The target is an archaeal adenosylmethionine decarboxylase.

Target sequence: MNGQHFILDAVCGTEERAKLDDEKLMQKVLSELPDVIKMNKLAAPFIVRGAEHNPGLTGVAIIETSNIVLHTFTETGKFSLDIFSVRQIDEEKVLEYMREKFNFKILRRNMFERL

Starting antibody Fv, numbered sequentially along each chain: VH: QVQLPESGPRLVKPSETLSLTCSVSGESINNKYGRNTWIRQHPGKGLEWIGNIYHKGVTLYSPSLKTRLTISIDTSKNQFYLRLNSATAADTAVYYCARRSSSSSSSSSGDQGLRVWGQGTTVTVSS VL: DIVMTQSPLSLPVTPGEPASISCRSSQSDDDDDYFIYVDWYLQKPGQSPQLLIYLVSKRASGVPDRFSGSGSGTYFTLKISRVEAEDVGVYYCMQISFDGSTFGQGTKVEIK

Modelled complex:
């Protein structure tokens, strides 16, 4: 049984920056991504707003033996998505979902074997 | 009811600056989902996008106008502005301001279209 | 620099019949994964433009369901299932990309 860690770094256009500061949208994304990767949620997503000198949101989905973390950076229009799973991650389904919610250019993406 | 009257001089001499104001009533432009847009239409021609400004002053400009173009915003006056330097007869047009609705998006995706338009103001650049 | 090319430029119609307008975006040599959004606007004679469709396929509030939008990549379509006399005017597509927006040149719809 090999787990995986998916990393996506992206940048949104100016039109999309408001979405990166939207707590309700982040809650929706972190509530729905566990279903996309076929994992059971253990709790509601936990979302925190950054300090004034580092504006953006950080959210965590806590799922069975796994997690999803999303950071947004509202001044640069960037976001970082981390998915750690004890199972194989369907990268294409994750990308398809993220493209449905955000319009972005990919800066980096990687899949690492874990465990 | 949201309204976006455009105002400013209707006659501009060549080489002078074309300046317009969009006054927004019925909603606040201090909204992160707002898009404040200038568009023009030359006589007998189609629509031309000029540029956008967002509530914190970030701008996007048409590449063909960028070197002469300044768009600015004053959220305390609920207004945004167009300045086009070094006007020529080719700048004669009807000028519109338009806005994406600032309705809150509880579903988080927000309305992306220009739902509200001004009535347009004709600016003539002539000697 | 995205150019939007509409087809046809002139569309005479008979009330009750369907109509279709297409809009094609140019492609840059620098491909990226950024999705282009498309809006559709109608400018009726003597009026300011009005929004019909946003995000390629979503109808704006108050727009009749006879209007629909579709498309992906570089090719986008506005359809009117049954044209009515009040639908006359000039239709514009507008793309929204990373760097800005561009209108198509317009399609004039008029009653035969």
């Amino acid at each position: 049984m090999n787990g995986q860690h998916f990393i996506l770094d992206a940048v949104c256009g100016t039109e999309e920056r408001a979405k990166l500061d939207d707590e309700k949208l982040m809650q929706k994304v972190l509530s729905e991504l566990p279903d996309v990767i076929k994992m059971n949620k253990l709790a509601a997503p936990f979302i925190v707003r950054g300090a004034e000198h580092n504006p953006g949101l950080t959210g965590v989905a806590i799922i069975e033996t796994s997690n999803i973390v999303l950071h947004t950076f509202t001044e640069t229009g960037k976001f970082s998505l981390d998915i750690f799973s004890v199972r194989q991650i369907d990268e294409e389904k994750v990308l398809e979902y993220m493209r449905e919610k955000f319009n972005f250019k990919i800066l980096r993406r990687n899949m690492f074997e874990r465990l | 009811q949201v309204q976006l009257p455009e105002s400013g001089p209707r006659l501009v001499k060549p080489s002078e600056t074309l300046s317009l104001t969009c006054s927004v009533s019925g909603e606040s432009i201090n909204n992160k989902y707002g898009r404040n847009t200038w568009i023009r239409q030359h006589p007998g021609k189609g629509l031309e996008w000029i540029g956008n400004i967002y509530h914190k002053g970030v701008t996007l400009y048409s590449p063909s106008l960028k070197t002469r173009l300044t768009i600015s915003i004053d959220t305390s006056k609920n207004q945004f502005y167009l300045r086009l330097n070094s006007a020529t007869a080719a700048d004669t047009a009807v000028y519109y301001c338009a806005r994406r609705s600032s309705s809150s998006s509880s579903s988080s995706s927000g309305d992306q279209g220009l739902r509200v338009w001004g009535q347009g103001t004709t600016v003539t650049v002539s000697s | 620099d995205i150019v939007m090319t509409q087809s046809p430029l002139s569309l005479p119609v008979t009330p009750g019949e369907p109509a279709s307008i297409s809009c094609r975006s140019s492609q840059s040599d620098d491909d990226d994964d950024y999705f282009i959004y498309v809006d559709w606007y109608l400018q009726k004679p003597g009026q300011s433009p009005q929004l019909l469709i946003y995000l390629v396929s979503k109808r704006a509030s108050g727009v009749p369901d006879r209007f629909s939008g579709s498309g992906s990549g570089t090719y986008f379509t506005l359809k009117i299932s049954r044209v009515e006399a009040e639908d006359v005017g000039v239709y514009y597509c507008m793309q929204i990309s990373f760097d800005g927006s561009t209108f198509g040149q317009g399609t004039k719809v008029e009653i035969k």

All structures and binding effects here were computed, and only experiments could confirm them.

The first candidate carried light-chain Y34T in CDR-L1, where the tyrosine lay against target Asn103, Phe104 and Lys105. The mutation was predicted to diminish binding. No reliable bound arrangement emerged, perhaps because threonine is too short to cover the surface that the ring spanned.

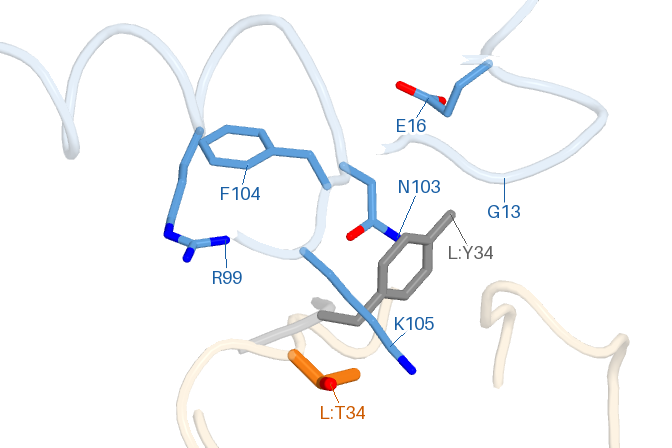
Light-chain Y34T near target Asn103, Phe104 and Lys105, with the old side chain gray, the new one orange and the target's residues blue. These views use one predicted model apiece and draw its polar contacts as dashes; the text counts only contacts that most of the models share.

Next, heavy-chain Y54W was paired with light-chain D33T. Tyr54, in CDR-H2, rested on target Thr14 and Glu15 and hydrogen-bonded to the latter, while the backbone of Asp33, in CDR-L1, bonded to target Arg99. Predicted binding was reduced, and the complex could not be modelled with confidence. Tryptophan lacks the tyrosine hydroxyl, and threonine removes a negative charge near an arginine, so either could be responsible.

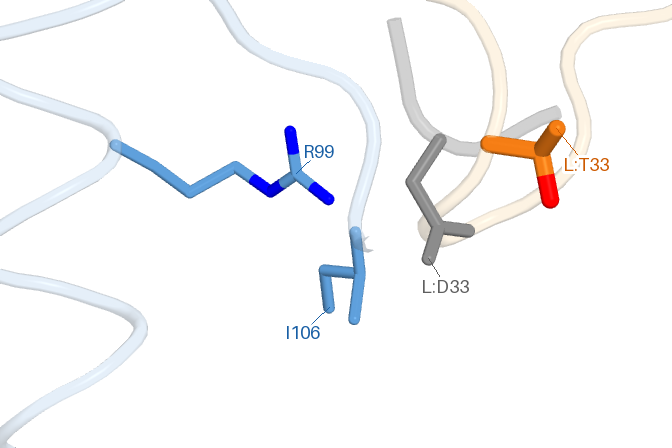
Light-chain D33T overlaid on the parent's pose, beside target Arg99 and Ile106.

Heavy-chain Y54I changed only the tyrosine that met target Thr14 and Glu15. This candidate was expected to be a weaker binder. Its placement was uncertain too. Isoleucine is hydrophobic but offers neither a flat ring nor a hydrogen-bond donor, and this site probably needs at least one of those.

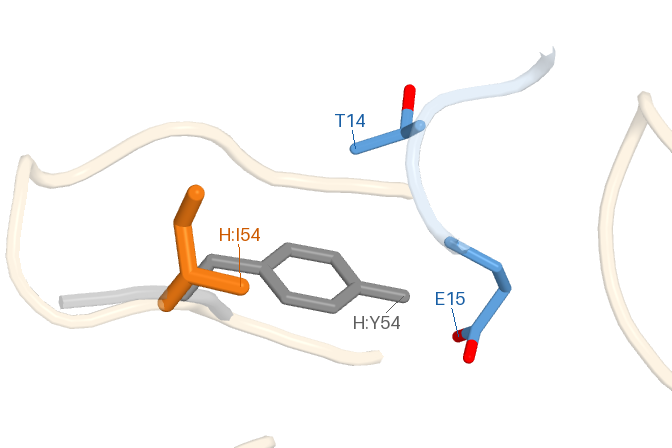
Heavy-chain Y54I superimposed on the parent's pose, with target Thr14 and Glu15.

Heavy-chain Y54N then came with light-chain F98N, replacing a CDR-L3 phenylalanine that packed against target Cys12, Gly13 and Lys105. Together they were predicted to be deleterious, and no dependable pose was found. Asparagine can donate a hydrogen bond but has much less reach and surface than either ring. The two losses could not be separated.

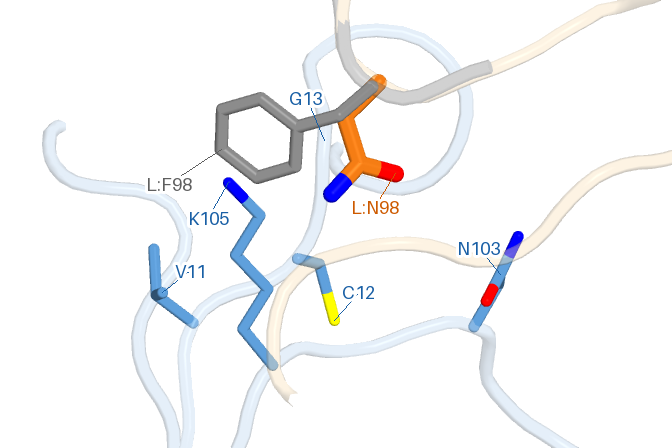
Light-chain F98N placed on the parent's pose, among target Val11, Cys12, Gly13, Asn103 and Lys105.

Light-chain F35L altered a CDR-L1 residue that hydrogen-bonded to target Asn103 through its backbone. Predicted binding improved, and this candidate became the parent. Leucine kept the bond, as one would expect of a main-chain interaction. Elsewhere, heavy-chain Asp111 came close to the like-charged target Glu15. The ring was evidently dispensable, but these contacts do not explain the gain.

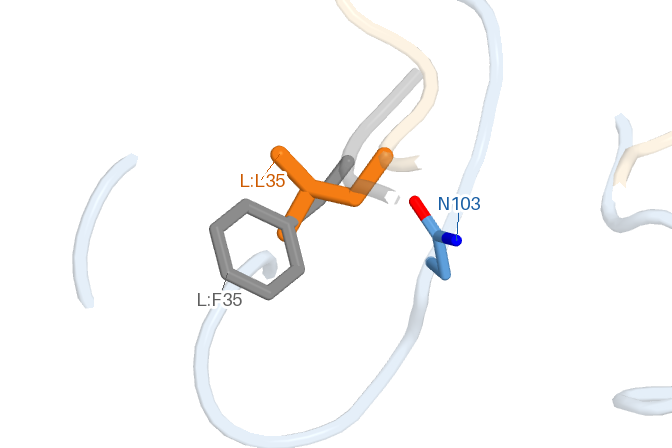
Light-chain F35L next to target Asn103.

On that parent, heavy-chain Y33K and D111E were tried together. Tyr33, in CDR-H1, sat on target Ala18 and hydrogen-bonded to Asp22, and Asp111, in CDR-H3, was the acid near target Glu15. The pair was predicted to diminish binding sharply. The model gave no trustworthy pose. Lysine might seem a good partner for an aspartate, but it gives up the ring's packing, and glutamate retains the potentially repulsive charge.

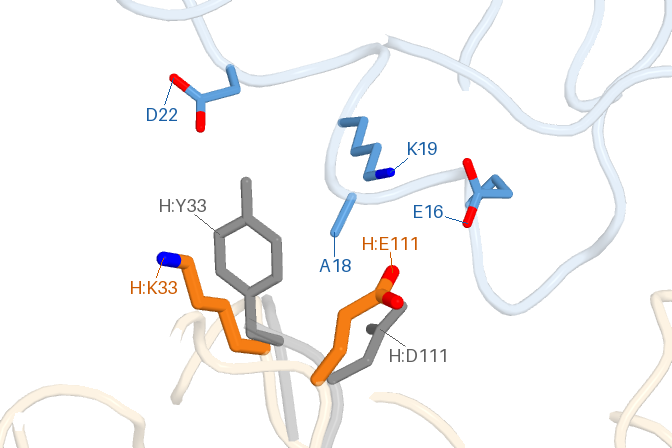
Heavy-chain Y33K and D111E overlaid on the parent's pose, near target Glu16, Ala18, Lys19 and Asp22.

Another candidate combined heavy-chain Y33R, at the contact with target Ala18 and Asp22, and light-chain F98L, whose phenylalanine now touched target Val11, Cys12, Gly13 and Lys105. It was expected to be a much weaker binder. Again the docking was unresolved. Removing aromatic packing from both chains is a plausible cause, though each mutation's share is unknown.

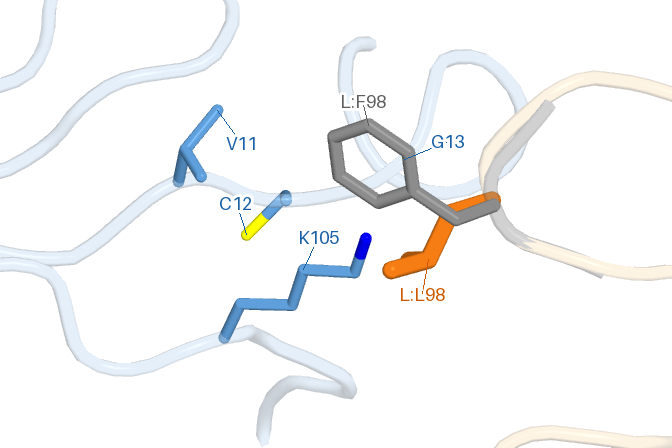
Light-chain F98L mapped onto the parent's pose, with target Val11, Cys12, Gly13 and Lys105.

Heavy-chain H55Y changed a CDR-H2 histidine that had no consistent contact with the target. It was predicted to boost binding and was carried forward.

The tyrosine made no lasting contact either, but other residues rearranged. Light-chain Asp31 gained a bond from its backbone to target Arg99, and light-chain Asp32 formed a main-chain hydrogen bond with target Ile106 and a salt bridge with Arg109. Heavy-chain Asp111 no longer crowded target Glu15. In exchange, heavy-chain Lys32 lost its bond to the backbone of target Asp21, and light-chain Ile96 stopped packing on Glu15. The benefit was probably indirect, perhaps through how the loops settled.

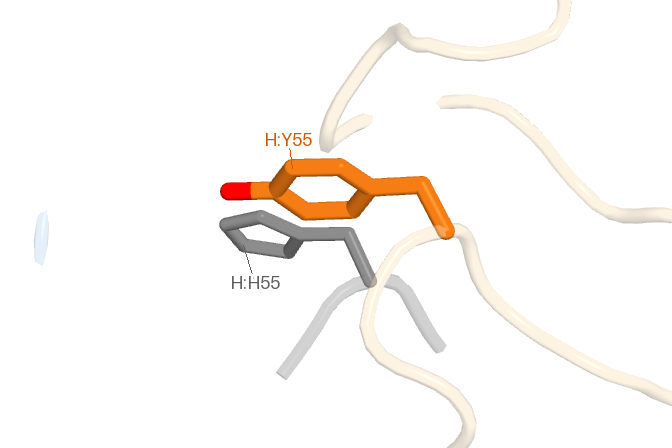
Heavy-chain H55Y, with no target residue near enough to be drawn.

Heavy-chain Y33M put a flexible, nonpolar side chain in place of the tyrosine touching target Ala18 and Asp22. Predicted binding fell relative to the new parent. Methionine still packed on Ala18, but the bond to Asp22 was gone and the binder shifted. Light-chain Asp31 and Asp32 lost their backbone bonds, and heavy-chain Asp111 again neared target Glu15. New salt bridges, from heavy-chain Lys32 to target Asp21 and light-chain Asp33 to target Arg99, apparently did not compensate. This suggests that the tyrosine helps position the whole Fv.

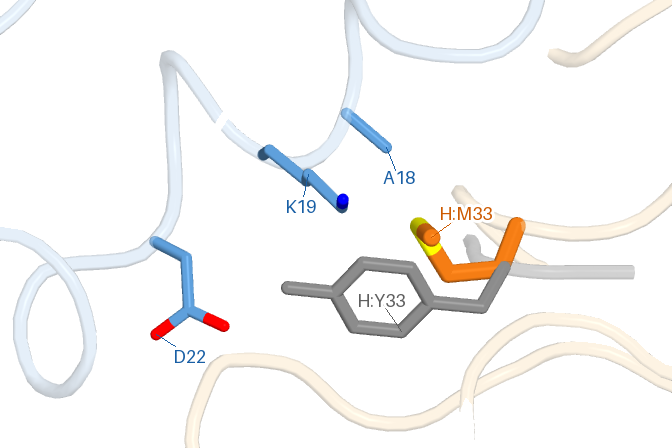
Heavy-chain Y33M beside target Ala18, Lys19 and Asp22.

The neighboring CDR-H1 lysine, which leaned on target Ala18, was exchanged in heavy-chain K32R. This was predicted to be roughly neutral, so the parent stayed. Arginine added packing on target Asp22, plus a salt bridge and a hydrogen bond to Asp21, the latter through that residue's backbone. However, it also approached target Arg49, and heavy-chain Asp111 came near target Glu15. Repulsion may have cancelled the gains.

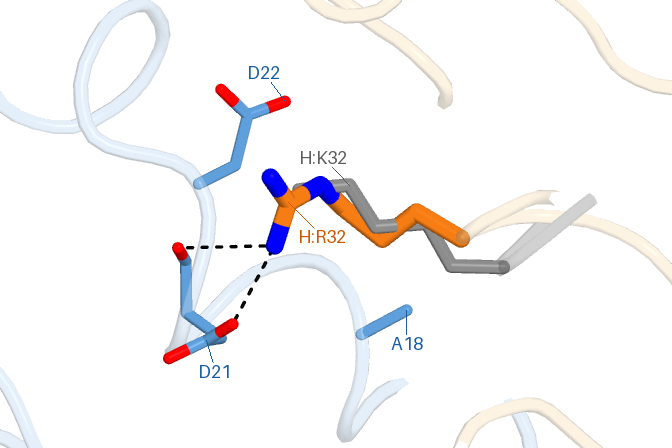
Heavy-chain K32R with target Ala18, Asp21 and Asp22.

Heavy-chain V58L and R100K were introduced together. Val58, in CDR-H2, touched target Thr14, while Arg100, in CDR-H3, packed against target Glu15 and formed a salt bridge with it. The combination was predicted to be advantageous and became the parent.

Leucine reached target Arg17 as well as Thr14, and lysine kept the salt bridge without the packing. Heavy-chain Lys32 regained its bond to the target Asp21 backbone, light-chain Tyr34 traded target Cys12 for Glu16, and light-chain Phe98 picked up packing on target Lys105. Better coverage of the helix with the charge pair intact could explain the result, but neither mutation was tested alone.

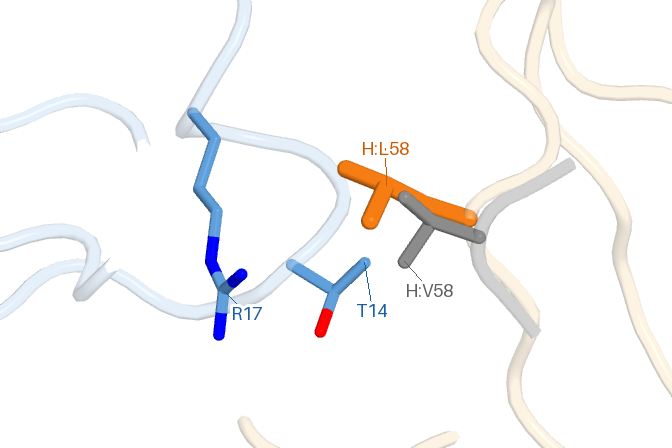
Heavy-chain V58L against target Thr14 and Arg17.

Heavy-chain Y33E was then combined with heavy-chain S109W. In this parent Tyr33 covered target Ala18, Lys19 and Asp22, still bonding to the last, whereas Ser109 in CDR-H3 only grazed Lys19. The mutations were predicted to be severely damaging, and no convincing complex was obtained. Glutamate would put negative charge beside Asp22, and tryptophan might not fit in place of a serine. Either or both could have mattered.

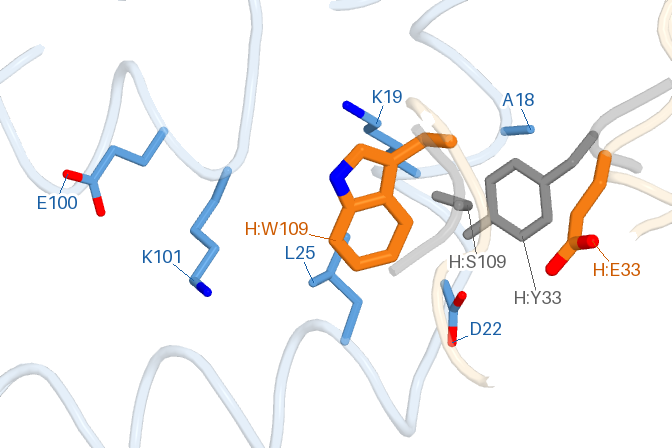
Heavy-chain S109W and Y33E overlaid on the parent's pose, near target Ala18, Lys19, Asp22, Leu25, Glu100 and Lys101.

Heavy-chain G110S added a small side chain at a CDR-H3 position with no stable target contact. Predicted binding was reduced. Serine found no steady partner, and light-chain Tyr34 lost its packing on target Glu16. Glycine may permit a loop shape that serine disfavors, although the contacts alone do not establish this.

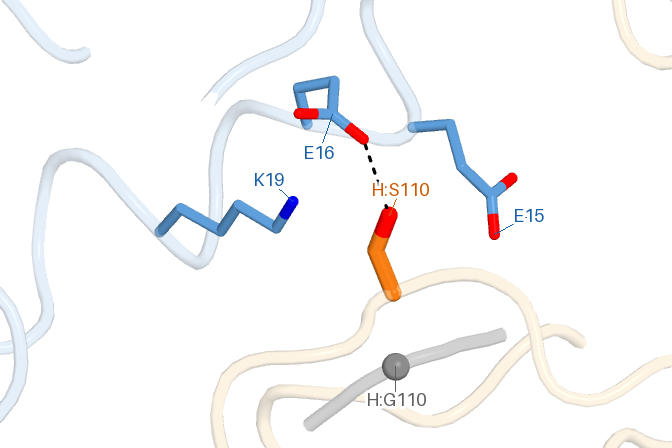
Heavy-chain G110S, with the parent laid onto the new pose, near target Glu15, Glu16 and Lys19.

Heavy-chain Y33G removed the side chain spanning target Ala18, Lys19 and Asp22. A far weaker binder was expected to result. Glycine scarcely reached Ala18. Heavy-chain Lys32 also left that alanine, forming a salt bridge with target Asp21 but approaching the like-charged Arg49. Methionine, which retained some packing, had been less costly in an earlier parent, suggesting that both the tyrosine's bulk and its hydrogen bond contribute.

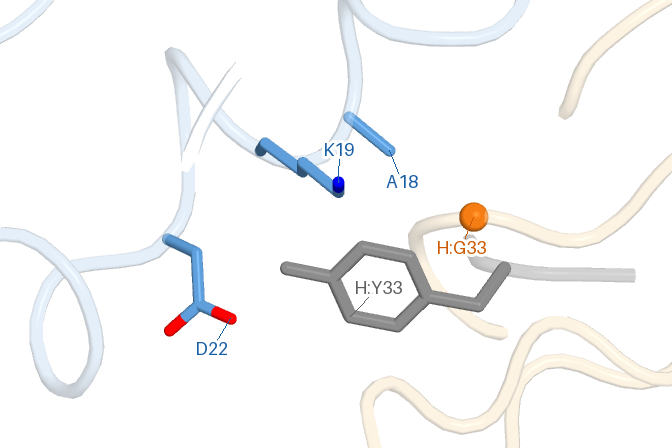
Heavy-chain Y33G opposite target Ala18, Lys19 and Asp22.

Light-chain I96T replaced a CDR-L3 isoleucine that only brushed target Glu15. The mutation was predicted to be deleterious. Threonine made equally little contact, but light-chain Asp31 lost its backbone bond to target Arg99 and light-chain Asp32 lost its hold on Ile106. Heavy-chain Lys32 also neared target Arg49. Light-chain Asp33 gained a salt bridge to target Arg99, and light-chain Tyr34 bonded to the target Gly13 backbone, seemingly without making up the difference. Isoleucine may support the surrounding loops.

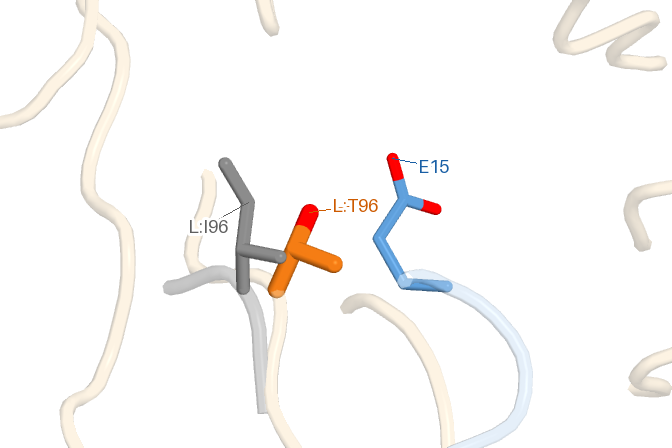
Light-chain I96T near target Glu15.

The best design overall carried light-chain F35L and heavy-chain H55Y, V58L and R100K. Its predicted binding was greatly improved over the start, and its interface was modelled with moderate confidence.

Final sequence: VH: QVQLPESGPRLVKPSETLSLTCSVSGESINNKYGRNTWIRQHPGKGLEWIGNIYYKGLTLYSPSLKTRLTISIDTSKNQFYLRLNSATAADTAVYYCARKSSSSSSSSSGDQGLRVWGQGTTVTVSS VL: DIVMTQSPLSLPVTPGEPASISCRSSQSDDDDDYLIYVDWYLQKPGQSPQLLIYLVSKRASGVPDRFSGSGSGTYFTLKISRVEAEDVGVYYCMQISFDGSTFGQGTKVEIK

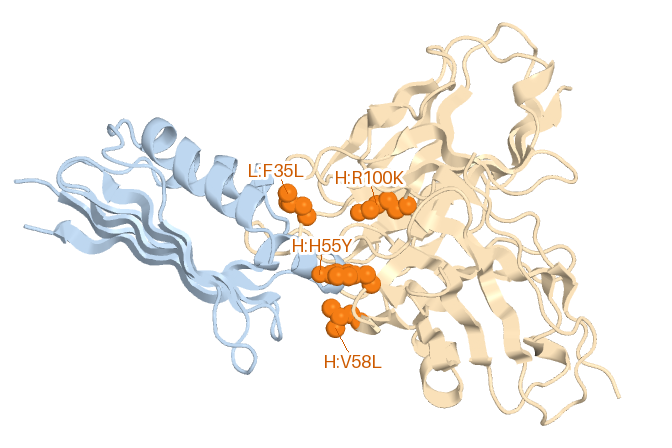
The whole final complex, with the target pale blue, the binder pale orange and the side chains that differ from the start as orange spheres.

For this target, the predictions favor a heavy chain that covers the helical stretch from Thr14 to Asp21. They favor tyrosine at heavy-chain 33 and 54, each combining ring packing with a hydrogen bond to a target acid, Asp22 and Glu15 respectively. Positive side chains at heavy-chain 35 and 100 pair with target Glu15, heavy-chain Lys56 pairs with target Asp21, and leucines at heavy-chain 58 and 60 cover target Thr14.

On the light chain, the models favor aromatic Tyr34 and Phe98 over the patch around target Cys12 and Asn103 to Lys105, although Phe98 was never changed alone. The acidic run from light-chain Asp31 to Asp33 should keep its backbone bonds to target Arg99 and Ile106 and its salt bridge to Arg109. Leucine at light-chain 35 and tyrosine at heavy-chain 55 were preferred, for less obvious reasons.

The predictions argue against replacing the anchoring tyrosines, even with a charge that looks complementary, and against assuming that heavy-chain Gly110 or light-chain Ile96 is free to vary because it makes little contact. Like charges near target Glu15 and Arg49 deserve caution, though heavy-chain Asp111 sat near Glu15 even in the best design. Extra salt bridges did not improve predicted binding when they came at the expense of packing and backbone hydrogen bonds.